Student: The target is a bacterial Knr4/Smi1-like domain-containing protein, with this sequence: MKIKFEKYGLSPEKLEYMKRFNLKLDKRTTRNLINAHQTAEISTEMTCKLEEKINFNLPKDYFDFLLKQNGGIPSKSRIKSKVIDHFLSLKSDYKYNSIVDLLEEFASKGLPIATDPSGNYFLMKNDGKIYYFDHNSGEIDEKSGILAKNFTDLLENLK

The starting design is a 78-residue minibinder: SNLTNKEKKKLVELSEKAAKKIKTPAEFDKAANEVLAEAGSDPQKRLQALLIFMKMVREEMQDMGKSDEYIDSIFKGQ

Structure prediction before any mutation:
């Protein structure tokens, strides 16, 4: 089943509707979401630079996803007992939506590919398997085990 | 960032029902405000509710065969 993606963050259009309906977010949250919408232009060169930094090749299905979609809010969000808030962009003006800017925080544990509503992460290891990272413990949640065998499996099992 | 799945389902249902009744920009605004009231007072939930509402209304009008020009005129408002 094909999952649709919406770009994460606050576009100028969304900001216009926030003003029209008098929706107020705090200044920091608004700035963060505006910055999250500002993503770098995707290219094969940038994606290859990511592979160099993490010292392994991305699985092809995920490599192609970054080139084609560059993150975003999935149309279906549930995987087992977890919820995906959005997939991260390769590079974004908001650090917590930006894979290349998060690498140092997760380097030895896996590649951050998505986050949940509570600020936890979905990490992909070099074999393509996807795990849940609990920011409170600072560790991969071993009780959850393997959430998906690879990126394609993850998308096919979103509900 | 805080709508529960139950809240999302309720907002989707409310938005789809409202979409069938919207014929003017004023009715769009009225329905949007009803959805915001259902979302409560949390600013993040209110934004999420509005975005759900806008998505559902556009999809329903497309399913009804409305042109993009017609839909944009409803969304534009005054």
């Amino acid at each position: 089943m094909k999952i649709k993606f919406e770009k994460y963050g606050l576009s100028p259009e969304k900001l216009e509707y926030m003003k029209r309906f008098n929706l107020k977010l705090d200044k920091r949250t608004t700035r963060n979401l505006i910055n999250a919408h500002q993503t770098a232009e995707i290219s094969t060169e940038m994606t290859c630079k990511l592979e160099e930094k993490i010292n392994f090749n991305l699985p092809k299905d995920y490599f192609d996803f970054l080139l084609k979609q560059n993150g975003g809010i999935p149309s279906k969000s549930r995987i087992k007992s977890k919820v995906i808030d959005h997939f991260l962009s390769l590079k974004s003006d908001y650090k917590y939506n930006s894979i290349v800017d998060l690498l140092e925080e997760f380097a030895s544990k896996g590649l951050p590919i998505a986050t949940d509503p509570s600020g936890n992460y979905f990490l992909m290891k070099n074999d393509g398997k996807i795990y849940y990272f609990d920011h409170n413990s600072g560790e991969i949640d071993e009780k959850s085990g393997i959430l998906a065998k690879n990126f394609t499996d993850l998308l096919e099992n979103l509900k | 960032s805080n709508l529960t799945n139950k809240e999302k389902k309720k907002l989707v249902e409310l938005s789809e029902k409202a979409a069938k009744k919207i014929k003017t920009p004023a009715e769009f605004d009225k329905a949007a405000n009803e959805v915001l009231a259902e979302a409560g007072s949390d600013p993040q939930k209110r934004l999420q509710a509005l975005l759900i509402f806008m998505k559902m209304v556009r999809e329903e009008m497309q399913d009804m065969g409305k042109s993009d020009e017609y839909i944009d005129s409803i969304f534009k408002g005054q």

Where do they meet?

Tutor: All structures and binding outcomes here come from computation, not experiment. Binder helices 2 and 3 cover a largely hydrophobic patch formed by the target's Tyr17, Met18, Phe21, Leu23 and Leu25. Beside it, target Arg20 forms a salt bridge with binder Asp29 and hydrogen bonds with the backbone of binder Phe75 and Lys76, in helix 4.

Student: What do the binder changes p.Ser1Tyr and p.Phe75Gln do together?

Tutor: Predicted binding stays about level, so the starting design remains the current lead. At the binder's N terminus, serine has no stable partner, and tyrosine only grazes target Tyr8, Leu33 and Asp85. Gln75 keeps the backbone hydrogen bond to target Arg20 and adds one to Tyr17, without evident benefit.

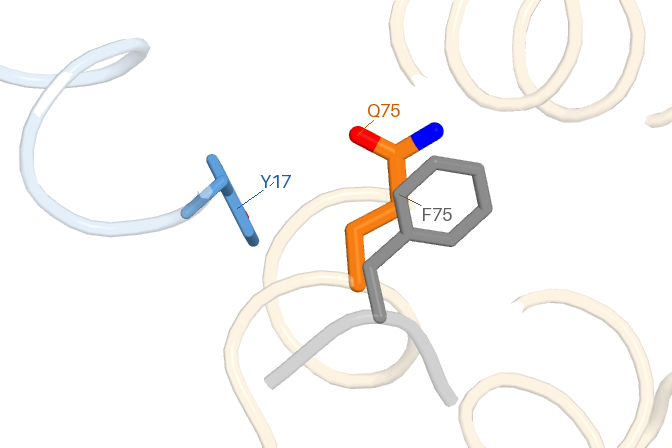
The change p.Phe75Gln beside target Tyr17, with the old side chain gray, the new one orange and the target blue. In every panel, a dashed line is a polar contact in that particular model; the text follows the consensus of the predictions, so the two can differ.

Student: What about p.Asp29Gln with p.Phe75Asp?

Tutor: That gives a predicted loss. Asp29 pairs with target Arg20 and rests against Phe21, whereas the variant cannot be placed reliably. Neutral glutamine cannot form that salt bridge, which may matter, but replacing an aromatic ring with an acid at position 75 could also contribute.

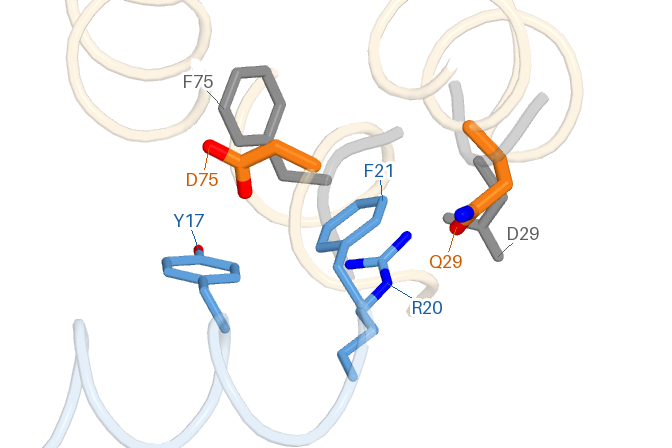
The changes p.Phe75Asp and p.Asp29Gln with target Tyr17, Arg20 and Phe21.

Student: And p.Leu36Phe with p.Phe75Tyr?

Tutor: A loss is predicted here too. Leu36 sits against target Phe21 and Leu23, and the Phe75 backbone bonds to target Arg20, but the variant has no dependable arrangement. A ring at position 36 might crowd the patch, though the two changes cannot be separated.

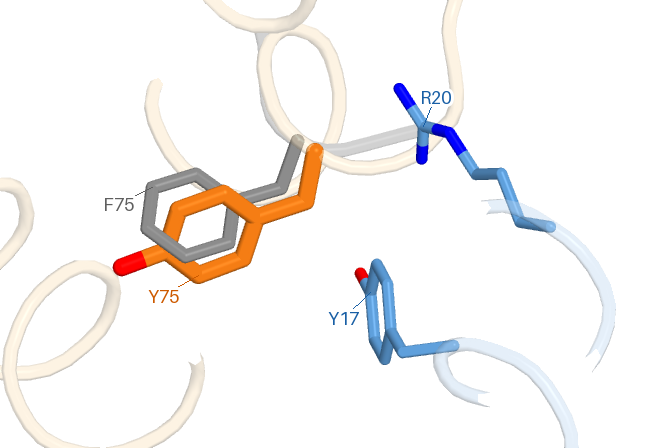
The change p.Phe75Tyr, overlaid on the earlier pose, with target Tyr17 and Arg20.

Student: How does p.Phe75Met fare alone?

Tutor: It brings a predicted gain and becomes the current lead. The Met75 backbone bonds to target Tyr17 as well as Arg20. Glutamine makes the same bonds without a gain, so these contacts do not explain the result. Perhaps a flexible, nonpolar side chain suits this part of helix 4.

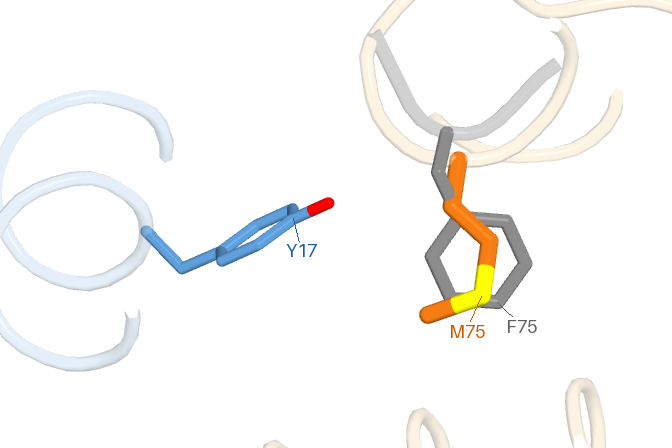
The change p.Phe75Met beside target Tyr17.

Student: With Met75 kept, what comes of p.Asn5Arg and p.Phe28Tyr?

Tutor: The result is a large predicted loss. In the current lead, Asn5 in helix 1 only brushes target Arg78 and Val83, while Phe28 in helix 2 nestles against target Tyr17 and Phe21. The variant's placement is uncertain. Burying a tyrosine hydroxyl among those rings could be costly, but this pair alone cannot show which change is responsible.

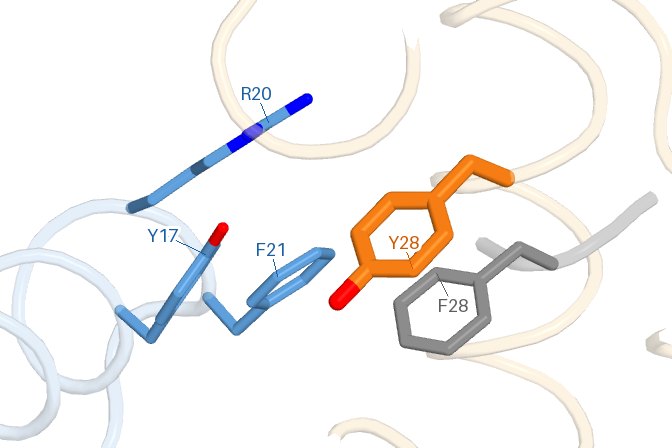
The change p.Phe28Tyr with target Tyr17, Arg20 and Phe21.

Student: What does p.Glu59Ser do?

Tutor: It produces a large predicted gain and is carried forward. Glu59, in helix 3, has no consistent target contact, whereas Ser59 hydrogen bonds to target Arg78. The binder also shifts, bringing its Asn5 into a hydrogen bond with target His135 and its Lys8 against target Ser118. A small, neutral side chain may let helices 1 and 3 settle onto these loops.

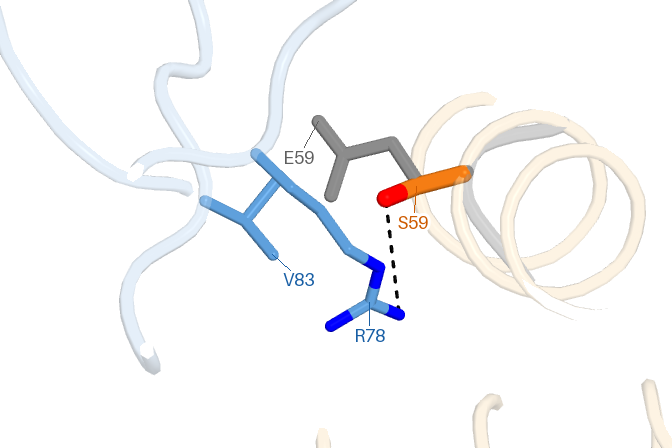
The change p.Glu59Ser with target Arg78 and Val83, the old binder overlaid on the new pose.

Student: On that background, what about p.Ala32Gly?

Tutor: Little difference is predicted, and the current lead stays. The Ala32 methyl group lies against target Phe21, which glycine hardly reaches. Binder Asp29 also leaves that ring and binder Asn5 loses its hydrogen bond, but Phe28 gains contact with target Tyr17 and Arg20, possibly compensating.

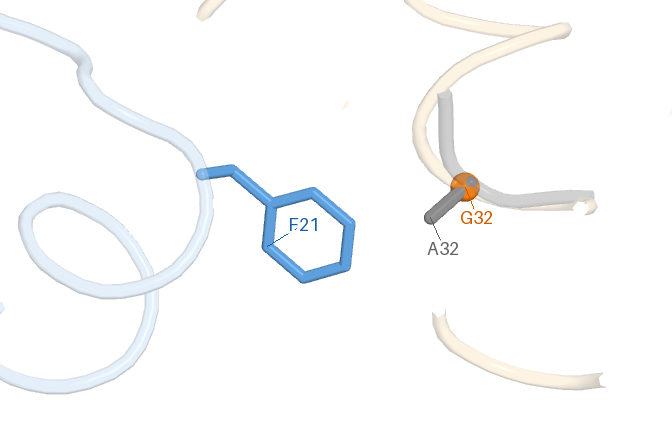
The change p.Ala32Gly beside target Phe21.

Student: And p.Gln44Glu with p.Lys76Asn?

Tutor: Predicted binding is much the same, so neither is kept. Gln44 rests on target Leu25, while Glu44 hydrogen bonds to target Thr29 but sits near the like charge of Asp26. Asn76 replaces lysine's glancing contacts with a hydrogen bond to target Tyr17. The new bonds and the repulsion may roughly cancel.

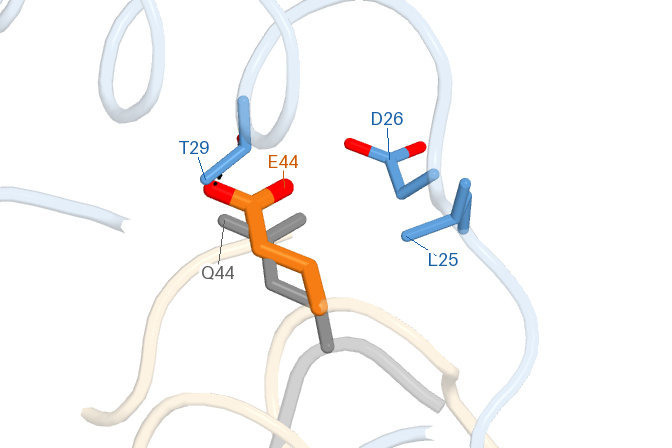
The change p.Gln44Glu with target Leu25, Asp26 and Thr29.

Student: How about p.Gln62Trp with p.Lys76Glu?

Tutor: They cause a large predicted loss. Gln62 hydrogen bonds to the backbone of target Ser75, while tryptophan merely leans on that residue. Glu76 makes a backbone bond to target Arg20, but puts an acid where lysine grazes target Glu13. Binder Asn33 also loses contact with target Phe21. The missing bond, the added bulk or the charge reversal could each contribute.

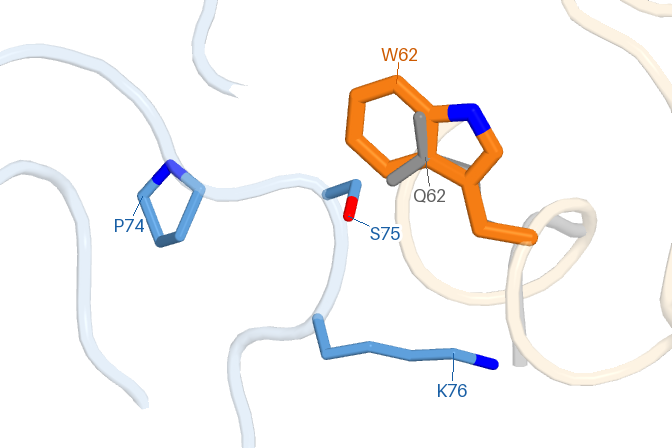
The change p.Gln62Trp with target Pro74, Ser75 and Lys76, the old binder overlaid on the new pose.

Student: What happens with p.Pro43Phe and p.Lys55Trp?

Tutor: Again the predicted loss is large. Pro43 touches target Lys24, and Lys55, midway along helix 3, hydrogen bonds to target Ser77 and the backbone of Ile84 and Asp85. No trustworthy pose emerges for the variant. Tryptophan probably cannot replace lysine's slim chain and ammonium group in that polar site, though Phe43 may also hurt.

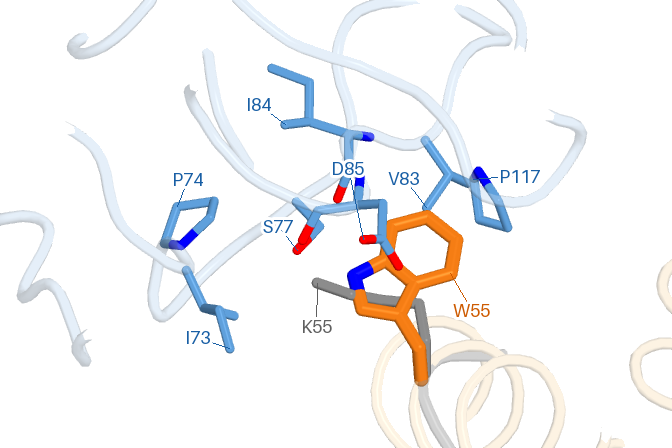
The change p.Lys55Trp, overlaid on the earlier pose, with target residues including Ser77, Ile84 and Asp85.

Student: And p.Lys55Gln by itself?

Tutor: That single change gives a large predicted loss. Lysine's hydrogen bonds disappear, and glutamine only skims target Glu6. The binder shifts, and helix 1 loses its contacts with target His135 and Ser118. Polarity alone seems insufficient here: the site appears to need lysine's reach and positive charge.

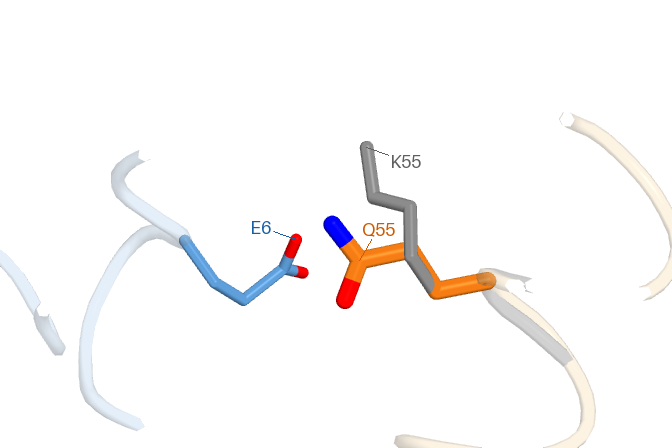
The change p.Lys55Gln with target Glu6, the old binder overlaid on the new pose.

Student: What is the effect of p.Ser59Asp?

Tutor: A large loss is predicted. Serine's bond to target Arg78 goes, aspartate finds no lasting partner, and the binder shifts off target His135 and Ser118. One might expect an acid to pair with that arginine, yet neither aspartate nor glutamate does so from this position. Fit may matter more than opposite charge.

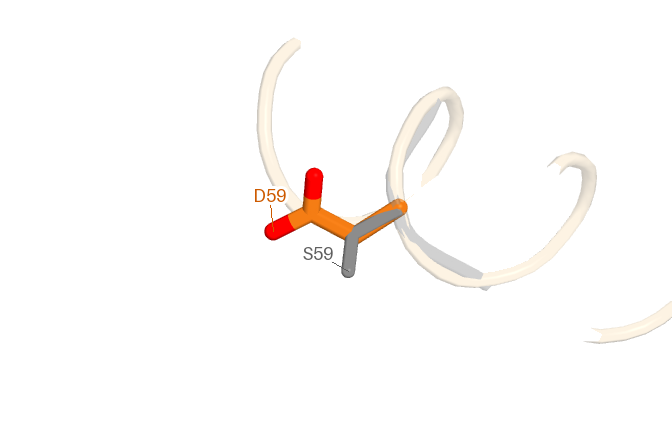
The change p.Ser59Asp, with the old binder overlaid on the new pose.

Student: What does p.Asn5Arg do alone?

Tutor: It is predicted to be roughly neutral and is not kept. Like asparagine, arginine touches and hydrogen bonds to target His135, and it adds a bond to the backbone of target Gly119. This points toward p.Phe28Tyr as the cause of the earlier pair's loss, although the pose has shifted since that comparison.

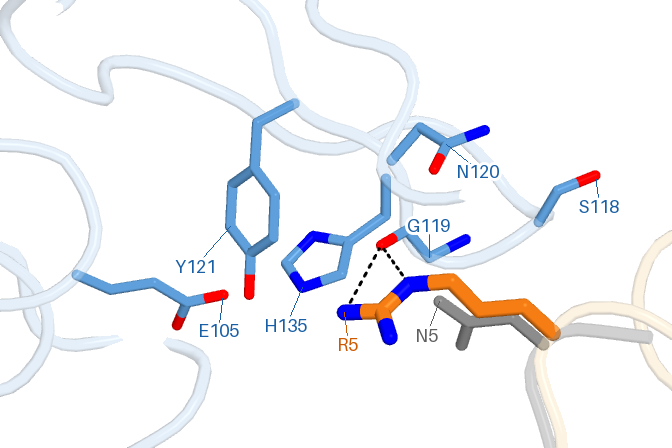
The change p.Asn5Arg with target residues including Gly119 and His135.

Student: How does p.Val12Phe compare?

Tutor: It shows a predicted loss. Val12, in helix 1, lies against target Pro117. Phenylalanine keeps that contact and reaches target Ser118, while binder Ile52 also meets the proline. These added contacts do not account for the loss, though the ring may be too bulky to sit comfortably.

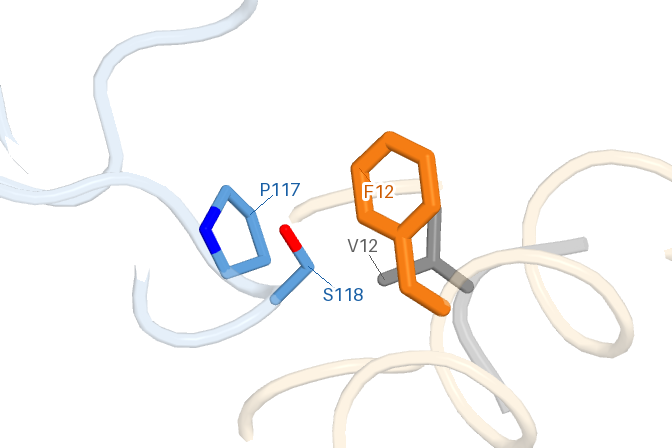
The change p.Val12Phe with target Pro117 and Ser118.

Student: What about p.Lys9Arg with p.Gln62Met?

Tutor: Neither a gain nor a loss is predicted, so the current lead stands. Lys9 scarcely reaches target Ser118, whereas Arg9 forms a salt bridge with target Asp134. Met62 gives up glutamine's bond to target Ser75 and rests on the target's Lys76. One polar interaction may offset the loss of the other.

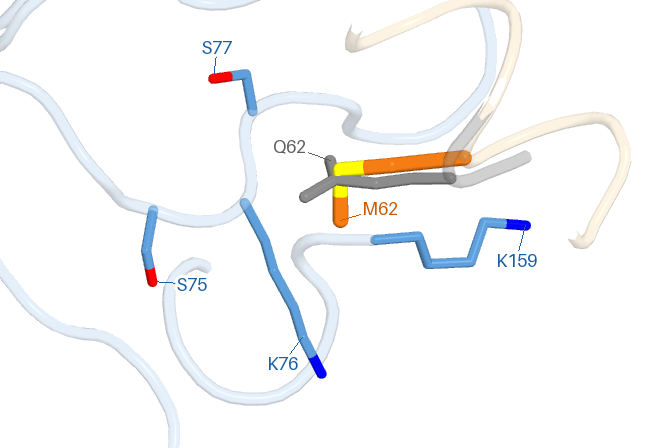
The change p.Gln62Met with target Ser75, Lys76, Ser77 and Lys159.

Student: And p.Val12Pro?

Tutor: The prediction is a loss. Proline retains valine's contact with target Pro117 and adds Ser118, but binder Asn5, Leu47 and Met56 lose packing against target His135, Leu23 and Val83, respectively. Proline lacks the backbone hydrogen that a helix uses for bonding, so it may distort helix 1 and loosen the wider fit.

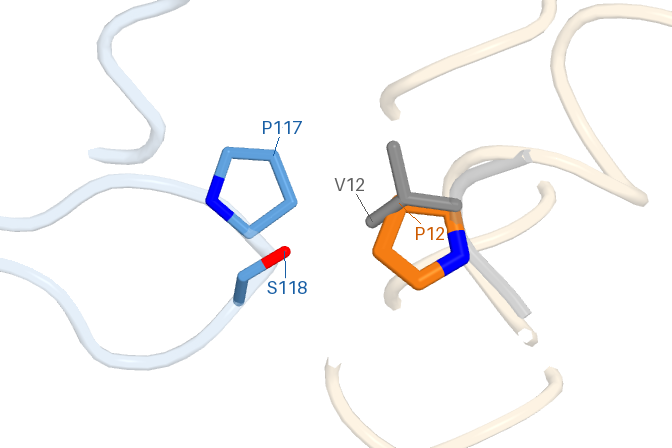
The change p.Val12Pro with target Pro117 and Ser118.

Student: What follows from p.Leu36Ile with p.Met54Leu?

Tutor: Together they yield a predicted gain, and this variant becomes the current lead. Both positions keep their partners: Ile36 meets target Phe21 and Leu23, and Leu54 meets target Tyr17, which binder Phe28 now touches too. The reshaped side chains may fit the patch more snugly, but neither can be credited separately.

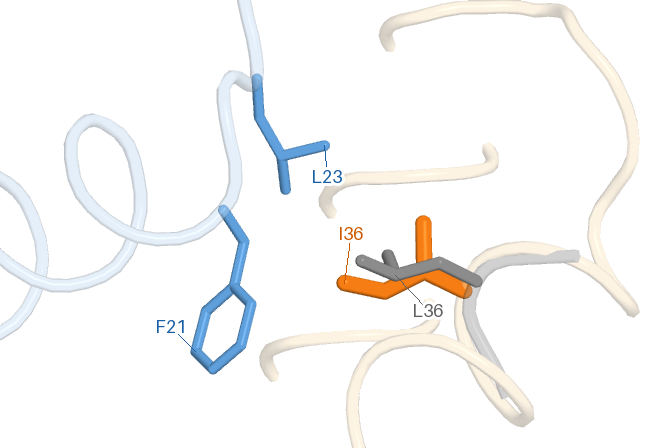
The change p.Leu36Ile with target Phe21 and Leu23.

Student: Which design is best overall?

Tutor: The one carrying p.Leu36Ile, p.Met54Leu, p.Glu59Ser and p.Phe75Met, with a confidently modelled interface and a large predicted gain over the start. Its sequence is: SNLTNKEKKKLVELSEKAAKKIKTPAEFDKAANEVIAEAGSDPQKRLQALLIFLKMVRSEMQDMGKSDEYIDSIMKGQ

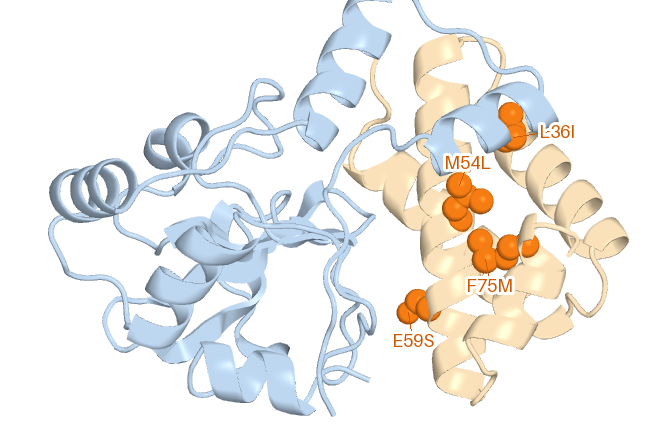
The final complex, with the target pale blue, the binder pale orange and side chains that differ from the start as orange spheres.

Student: So what does this target want from a binder?

Tutor: The predictions favor a nonpolar face over target Tyr17, Phe21 and Leu23, supplied by binder Phe28, Ile36, Leu47, Leu50 and Leu54. At its edge, the best design has Asp29 pairing with target Arg20, and methionine at position 75.

Along the target's neighboring loops and strand, they favor precise polar contacts, above all binder Lys55 bonding to target Ser77, Ile84 and Asp85, and a small, neutral Ser59 facing target Arg78. Compact Val12 suits target Pro117, while binder positions 5 and 32 appear more tolerant.

They argue against replacing Lys55, placing an acid at position 59, or putting phenylalanine or proline at position 12. Tyrosine at 28 and aromatic bulk at 36, 43 or 62 are also suspect, though seen only in paired changes. Extra contacts alone do not ensure a predicted gain, so each side chain should match the shape and chemistry of its site.